Side-chain replacements in an antibody Fv designed against NrdH-redoxin

The target was NrdH-redoxin, a small redox protein, from Verrucomicrobiota. Its site comprised a glutamate-rich helix, the adjoining loop and strands, and a second helix bearing hydrophobic side chains.

Target sequence: MYQPEKVKLYVKPVCGWCRQAEHWLKSQGIEFETVDVMENPEAFEEMERISGQTLAPVIEVDGQVLADFGARELVVFWEGLGRGK

Starting design: VH: EVQLVQSGAEVKKPGASVKVSCKASGYTFFGNYIHWVRQAPGQGLEWIGGIFPITGKKKYRQKFQGRVTMTADTSTSTVYMELSSLRSEDTAVYYCARRVVYRRKYGGYEVKMVWGQGTLVTVSS VL: DVQVTQSPSSLSASVGDRVTITCRSSQSASGFYSGSRLSWYLHKPGKAPQLLIYEASNRTSGVPDRFSGSGSGTDFTLTISSLQPEDFATYYCMQYFENGLTFGQGTKVEIK

Computed backbone of the complex, before any changes:
């Protein structure tokens, strides 16, 4: 399983997919930073810039960005990181 | 380094179909839509549609709805665009392209489109 | 659907000329808080489009200083301050939307 150096999760307060992402990351023992984009306009702009969307969640893992995802897509994304070739 | 490598040129007759592949090298295949854009001789760039590979979600320009099918194979990091019922006006160079985000050394981001090398599709009788 | 209109559709110019190309969108190119979703591309036959300007005014790394972009909302301008021989090409503005991309019809810059 890929072991990241830096993980940043962009979330909104009322967001089921965001909670699923947090749960999965915790269940895998992955350390991550959470940023609430409704509390931080600069973070919201950053999320939109890196993802091309206004919907949470968005995750950045060691510079790699995944948008428009739920837990299933996050798992597939993480498996791809592990193959990193 | 995200690179997009497309399949080779195709010659087709009117009424046939063509399927162009676009293989992403590097890791970032899954993170966003891969778009298809074409340019016919003497014409401008025209967006055909896009596919989000990890979910299989697709968006097609209305003009192509019913004639275009986009698919993704996540195991090979490859997307495909199939255009059916070909006409002579479908003769064009077809490009795949992807939005890529580069983190700047001292903060901030640069957003670019990375383009495949293009695939010439010629439709002639 | 969003429409993006460039002006002019073509122009003839000499090396050293100042060239101005405009782009108008039927929908604002601004994002949720700030920044523009408008980019400018250079395209030569047989090559993939080359990004010149992103977010309306930011030059991509390696793009010469003679290229500059400006504008906001629905009206945008690309300026080439002193046209060089390698600048003869077709230029496109492009706008990102959550439901896709839209290109202007292009501006062909030709040698006079």
């Amino acid at each position: 399983m890929y072991q990241p150096e830096k993980v940043k999760l962009y979330v909104k307060p009322v967001c089921g997919w965001c909670r699923q992402a947090e749960h999965w990351l915790k269940s895998q023992g992955i350390e991550f930073e959470t940023v609430d984009v409704m509390e931080n306009p600069e973070a919201f702009e950053e999320m939109e810039r890196i993802s091309g969307q206004t919907l949470a969640p968005v995750i950045e893992v060691d510079g790699q960005v995944l948008a428009d995802f739920g837990a299933r897509e996050l798992v597939v994304f993480w498996e791809g990181l592990g193959r990193g070739k | 380094e995200v690179q997009l490598v497309q399949s080779g040129a195709e010659v087709k007759k009117p009424g046939a179909s063509v399927k162009v592949s676009c293989k992403a090298s590097g890791y970032t295949f899954f993170g966003n839509y891969i778009h298809w854009v074409r340019q016919a001789p003497g014409q401008g760039l025209e967006w055909i549609g896009g596919i989000f590979p990890i979910t299989g979600k697709k968006k097609y320009r209305q003009k192509f709805q019913g004639r275009v099918t986009m698919t993704a194979d996540t195991s090979t990091s490859t997307v495909y665009m199939e255009l059916s019922s070909l006409r002579s006006e479908d003769t064009a160079v077809y490009y795949c392209a992807r939005r890529v985000v580069y983190r700047r050394k001292y903060g901030g981001y640069e957003v670019k489109m990375v383009w495949g090398q293009g695939t010439l599709v010629t439709v002639s009788s | 659907d969003v429409q993006v209109t460039q002006s002019p559709s073509s122009l003839s110019a000499s090396v050293g000329d100042r060239v101005t190309i405009t782009c108008r969108s039927s929908q604002s190119a601004s994002g949720f808080y700030s920044g523009s979703r408008l980019s400018w591309y250079l395209h030569k036959p047989g090559k993939a489009p080359q990004l010149l300007i992103y977010e309306a005014s930011n030059r991509t790394s390696g793009v010469p200083d003679r290229f500059s972009g400006s504008g906001s909302g629905t009206d945008f301008t690309l300026t080439i301050s002193s046209l060089q021989p390698e600048d003869f090409a077709t230029y496109y503005c492009m706008q990102y939307f959550e439901n896709g991309l839209t290109f202007g019809q292009g501006t062909k810059v030709e040698i006079k």

All structures and outcomes were computed predictions of the interface, not measurements. Numbering is sequential along each chain. Binder residues carry VH or VL, and residues without a prefix belong to the target.

In the starting model, CDR-L1 and CDR-H3 lay along the acidic helix, between P41 and I50. VH Y27 and VH I54 reached the hydrophobic surface around F77, and VH F52 rested on A67 and D68. Salt bridges joined VH K57 to D68, VH R103 to E60, VL R37 to E48 and VL E55 to R49. Each step modified the best design so far, the incumbent, and was compared with it.

Step 1. VH Y109F with VL S34T came out ahead in the prediction and became the incumbent. Without its hydroxyl, VH 109 in CDR-H3 lost hydrogen bonds to E46 and E60, but the ring stayed against E46 and I50 and added R49. In CDR-L1, where serine had only grazed E45, VL T34 packed against E48 and R49 and bonded to E48 through its backbone. Closer packing along the helix may have outweighed the lost hydrogen bonds, which included those from VL E98 to T54.

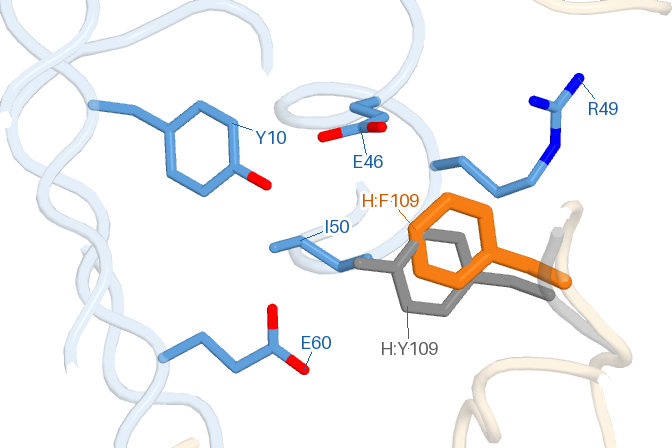
VH Y109F, with the old side chain in gray, the new one in orange and target residues E46, R49, I50 and E60 in blue. Here and below, any dashes link polar atoms that lie close in one sampled model; the text counts only contacts that most of the models share.

Step 2. VH F29N with VL T34H fell far behind. The variant could not be placed on the target with confidence, so its contacts were unknown. Histidine may have been too bulky for the threonine's place against E48 and R49. VH F29 had made no stable target contact, but might have supported the fold of CDR-H1.

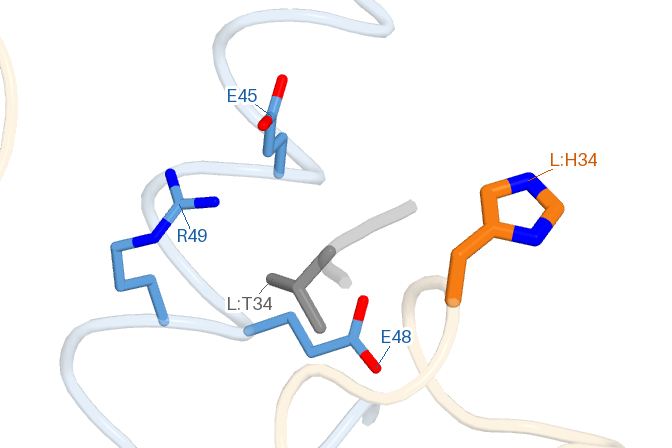
VL T34H, overlaid on the earlier design's pose, beside E45, E48 and R49.

Step 3. VL F32Y and VL G35I moved the design ahead, and both were kept. Glycine had scarcely reached R49, whereas isoleucine lay against E45, E48 and R49 and made a backbone hydrogen bond to E45. Charged side chains have hydrocarbon stems, which plausibly suited this nonpolar neighbor. VL Y32 retained the contact with F44 and the backbone bond to E48 but left T54, while VL T34 moved its hydrogen bonding from E48 to E45.

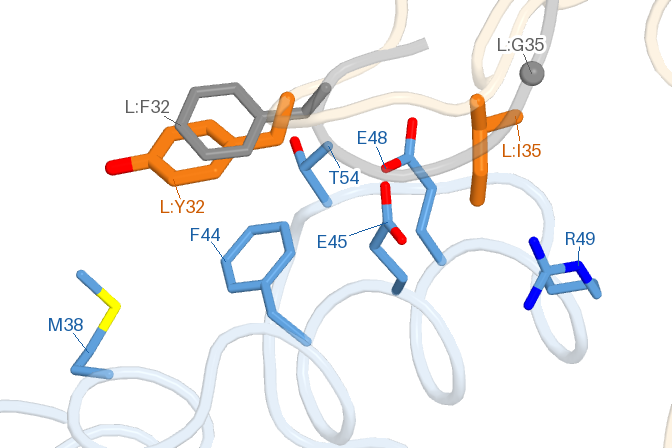
VL F32Y and VL G35I with F44, E45, E48, R49 and T54.

Step 4. VH Y27T with VL G31E came out behind. The CDR-H1 tyrosine had spanned Q64, G80, L81 and G84 and bonded to the G84 backbone, but the shorter threonine reached only Q64. VL E31 found no lasting partner where glycine had brushed E48. Either the lost ring or the added negative charge near an acidic helix could have been responsible.

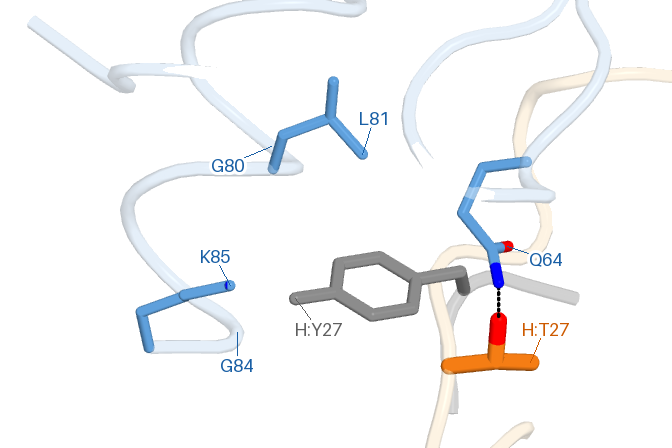
VH Y27T with Q64, G80, L81 and G84.

Step 5. The prediction put VH F30L with VL I35S far behind. Leucine settled against V76 and F77, which phenylalanine had only skimmed. Serine, however, gave up the isoleucine's packing and its backbone bond to E45, and VL T34 lost its own backbone bond there. A small polar side chain at VL 35 appeared unable to hold the loop against the helix.

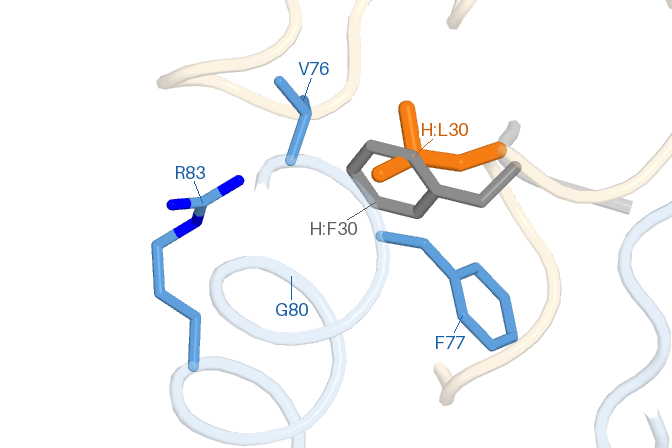
VH F30L with V76, F77, G80 and R83.

Step 6. VH Y27F with VL E98D finished ahead and was carried forward. Lacking the hydroxyl, the VH 27 ring lost the bond to G84 and shifted onto V76, F77 and G80, a nonpolar patch likely to suit phenylalanine. In CDR-L3, the shorter VL D98 stayed against Q53 and bonded to the side chain of T54 instead of its backbone. The two contributions could not be separated.

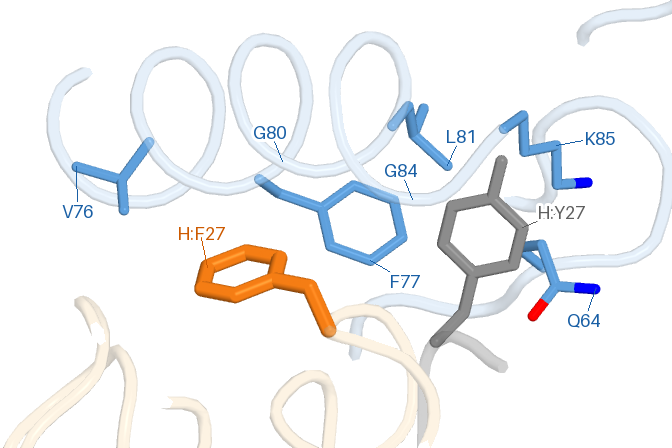
VH Y27F with Q64, V76, F77, G80, L81 and G84.

Step 7. VL T34V with VL I35R trailed the incumbent by a wide margin. Neither new residue kept a stable contact, so the hydrogen bonds to E45 and the packing across E45, E48 and R49 disappeared at these positions. Valine resembles threonine in shape but lacks its hydroxyl. Arginine formed no salt bridge despite the nearby glutamates, perhaps because of its length or repulsion from R49.

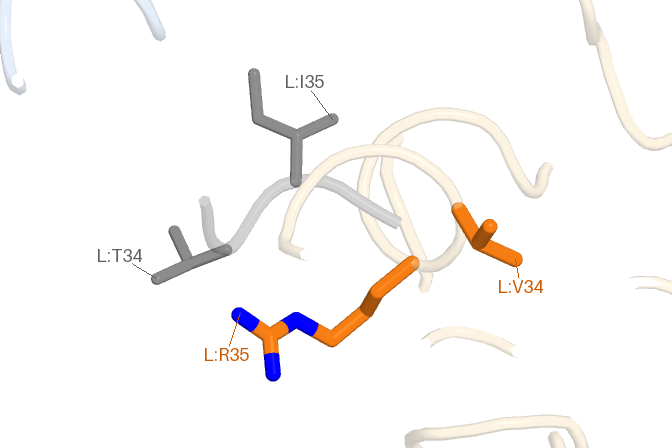
VL T34V and VL I35R, with the earlier binder overlaid on the new pose.

Step 8. VH R99K with VH R103Y came out far behind, and no reliable pose emerged. In the incumbent's CDR-H3, VH R99 bonded to the R49 backbone. VH R103, although close to the like-charged K8, formed salt bridges with E46 and E60 and a hydrogen bond to Y10. Tyrosine could not supply that charge, and lysine may not have reproduced arginine's bonding geometry.

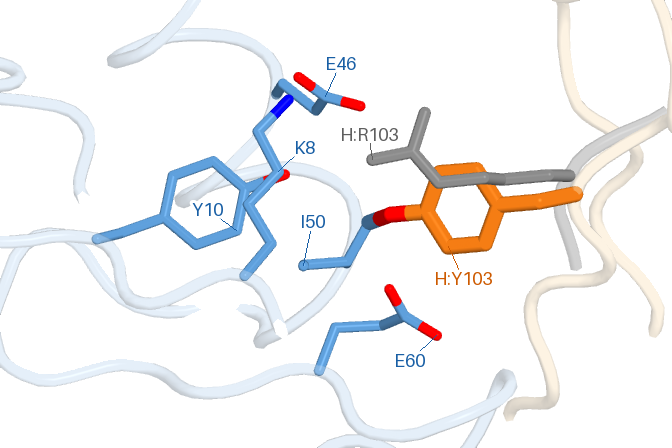
VH R103Y with K8, Y10, E46, I50 and E60.

Step 9. VL Y32K and VL D98Y left the design far behind. Lysine lost the tyrosine's packing against F44 and its backbone bond to E48. The bulky VL Y98 left Q53 and T54 for S51, A67 and D68, bonding to the backbones of G52 and A67. The Fv shifted on the target and CDR-H1 lost its bonds to S51 and A67, suggesting that the new contacts came at the expense of the existing fit.

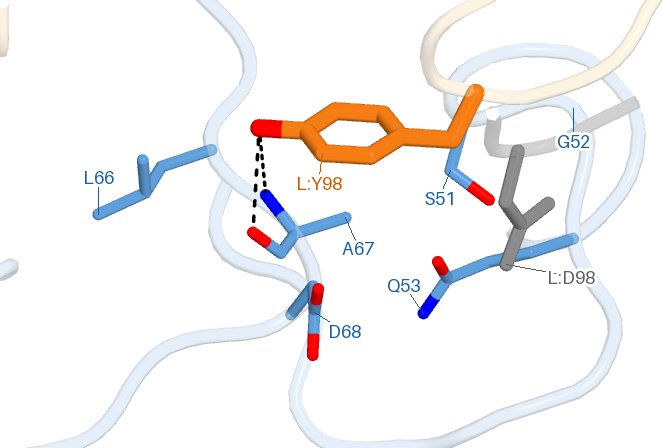
VL D98Y with S51, G52, Q53, A67 and D68, the earlier binder overlaid on the new pose.

Step 10. VH Y33W with VL T60A came out ahead and became the incumbent. Neither position, in CDR-H1 and CDR-L2 respectively, touched the target consistently before or after replacement. The contacts therefore did not explain the gain.

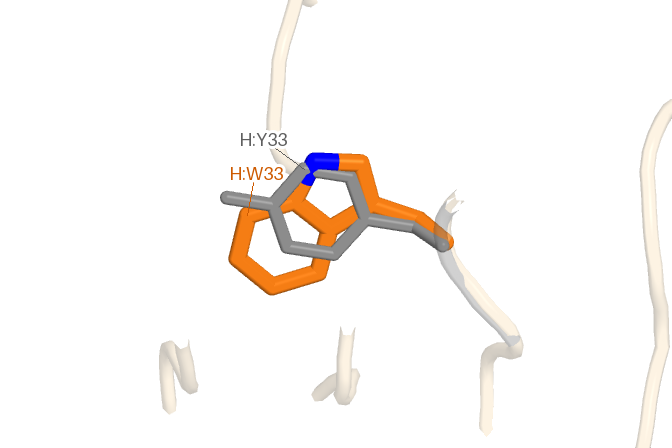
VH Y33W, with no target residue near enough to be drawn.

Step 11. VL Y32F with VL I35S landed far behind in the prediction. Phenylalanine preserved the tyrosine's contacts with F44 and E48. Serine only brushed E45 and R49, and VL T34 lost both its backbone and side-chain bonds to E45. The resemblance to step 5 pointed to the loss of isoleucine, although VL I35S was never tested alone.

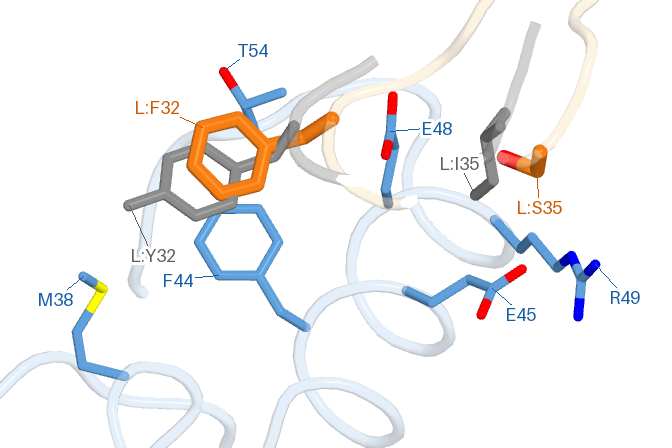
VL Y32F and VL I35S with F44, E45, E48 and R49.

Step 12. VH T55S with VL Y96R fell behind. VH 55, in CDR-H2, was marginal to the interface with either side chain. In CDR-L3, arginine kept the tyrosine's contact with G52 and added a hydrogen bond to its backbone. Meanwhile CDR-L1 lost backbone bonds to E45 and E48, and VL Y33 came away from E45, which may have cost more than the new bond supplied.

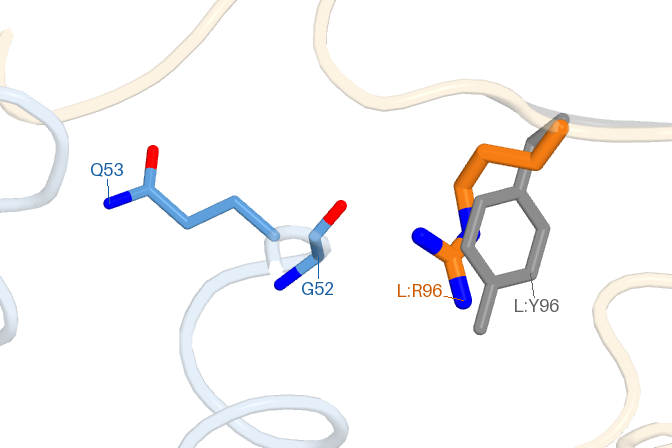
VL Y96R with G52 and Q53.

Step 13. Pairing VH F52Y with VL Y96R put the design far behind. In CDR-H2, VH Y52 stayed against L66 and A67 and gained a hydrogen bond to the A67 backbone. This time VL R96 merely grazed E48 and G52, while VH F27 lost V76 and VH T28 lost Q64. These scattered losses probably outweighed the added bond.

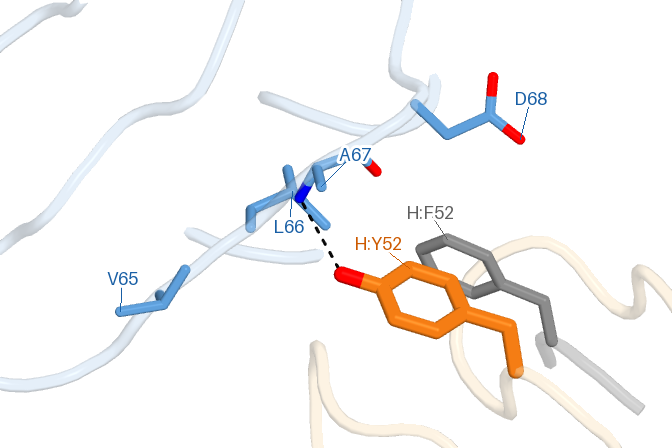
VH F52Y with V65, L66, A67 and D68.

Step 14. VH F52Y with VH T55S came out behind. Tyrosine again bonded to the A67 backbone, now trading L66 for D68, and serine remained peripheral near R72 and E73. VH F27 again left V76, and VH T28 lost its bond to Q64 and its contact with F77. Accommodating the extra hydroxyl may have displaced CDR-H1.

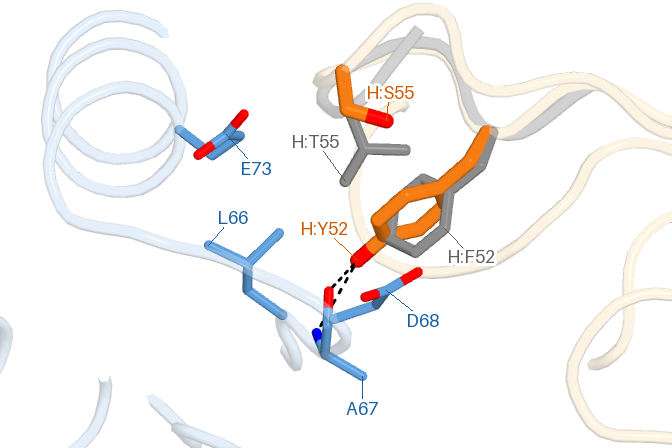
VH F52Y and VH T55S with L66, A67, D68 and E73.

Step 15. VH F27Y with VH G31T finished a long way behind. The restored tyrosine touched G80 but not V76. VH G31 had formed a backbone-to-backbone hydrogen bond with A67, whereas threonine bonded to the V65 backbone and packed against L66 and F77. Adding a side chain may have prevented the close approach to A67 that glycine allowed.

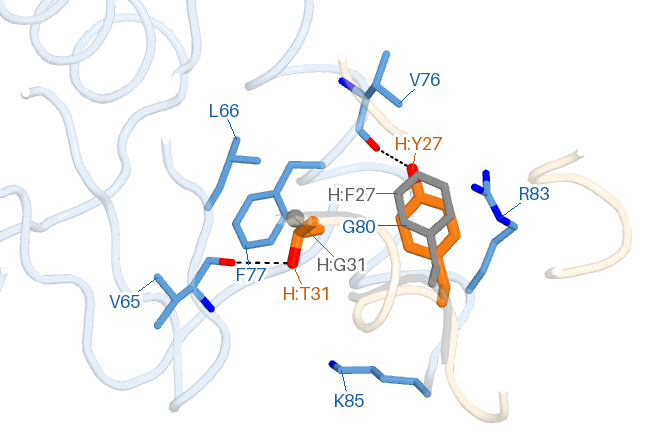
VH F27Y and VH G31T with V65, L66, V76, F77 and G80.

Step 16. The prediction placed VH F52Y with VH Y106D behind the incumbent. VH 106, in CDR-H3, had no stable target contact in either form. VH Y52 bonded to the A67 backbone but left L66, VH G31 lost its own bond to A67, and VH F27 lost V76 and G80. Every variant with VH Y52 had thus shed CDR-H1 contacts, suggesting that the hydroxyl disturbed the neighboring loop.

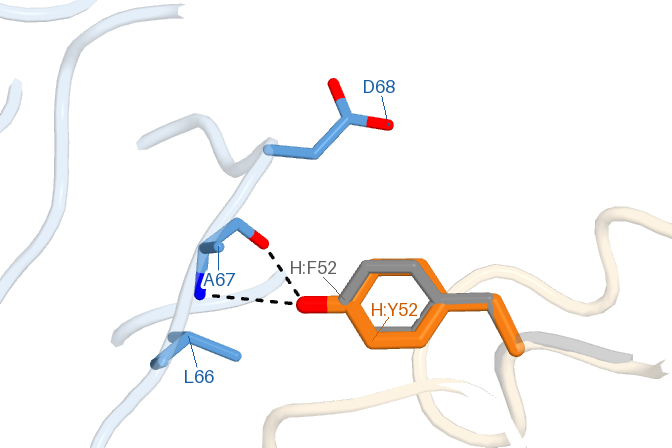
VH F52Y with L66, A67 and D68.

Step 17. VH F27D with VL T34I came out far behind and yielded no dependable pose. Aspartate introduced a charge where phenylalanine had covered nonpolar V76 and G80, and isoleucine removed the hydroxyl that had bonded to E45. Either change could have undermined the interface.

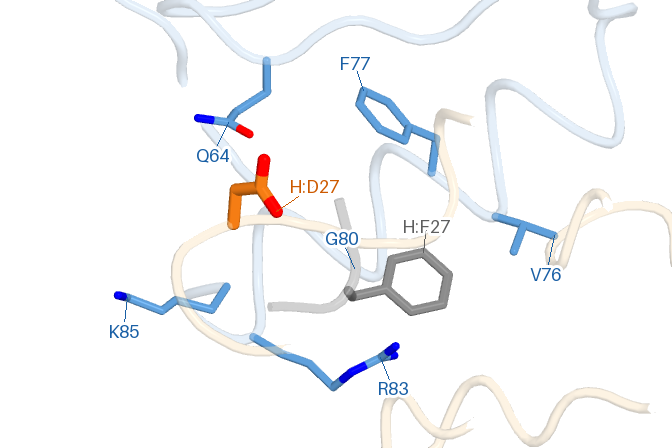
VH F27D, overlaid on the earlier design's pose, beside Q64, V76, F77 and G80.

The best design was the incumbent from step 10, which came out far ahead of the start and had a confidently predicted interface. It carried Y27F, Y33W and Y109F in VH, and F32Y, S34T, G35I, T60A and E98D in VL.

Final design: VH: EVQLVQSGAEVKKPGASVKVSCKASGFTFFGNWIHWVRQAPGQGLEWIGGIFPITGKKKYRQKFQGRVTMTADTSTSTVYMELSSLRSEDTAVYYCARRVVYRRKYGGFEVKMVWGQGTLVTVSS VL: DVQVTQSPSSLSASVGDRVTITCRSSQSASGYYTISRLSWYLHKPGKAPQLLIYEASNRASGVPDRFSGSGSGTDFTLTISSLQPEDFATYYCMQYFDNGLTFGQGTKVEIK

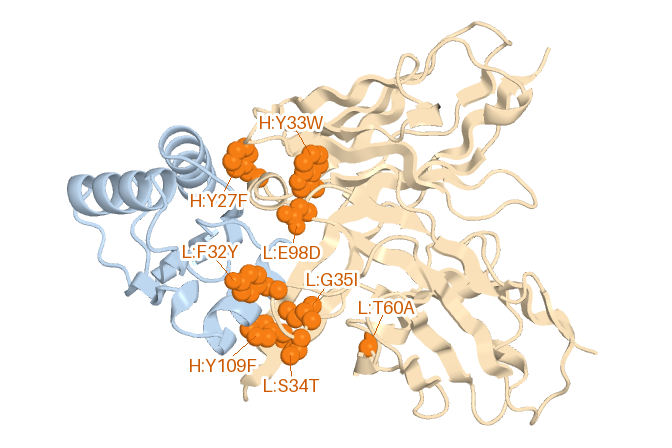
The final complex, with the target in pale blue, the binder in pale orange and the side chains that differ from the start as orange spheres.

Because replacements came in pairs, preferences at single positions remained inferences. Along the acidic helix, the predictions favored an aromatic ring at VL 32 against F44, threonine at VL 34 bonding to E45, isoleucine at VL 35 across E45, E48 and R49, and phenylalanine at VH 109 over E46, R49 and I50. Charged partners surrounded this packing: VH R99, VH R103, VL R37 and VL E55, with VH K57 farther off at D68. On the strand and hydrophobic helix, the predictions favored phenylalanine at VH 27 and VH 52 and glycine at VH 31, alongside the unchanged VH I54. VL Y96 and VL D98 covered the loop at G52 and Q53.

The predictions disfavored designs with serine or arginine at VL 35, no hydroxyl at VL 34, no ring at VH 27 or VL 32, or the joint loss of VH R99 and VH R103. They also disfavored those with VH Y52, VH T31, VL R96 or VL Y98, whose new hydrogen bonds, where they formed, came with lost contacts elsewhere.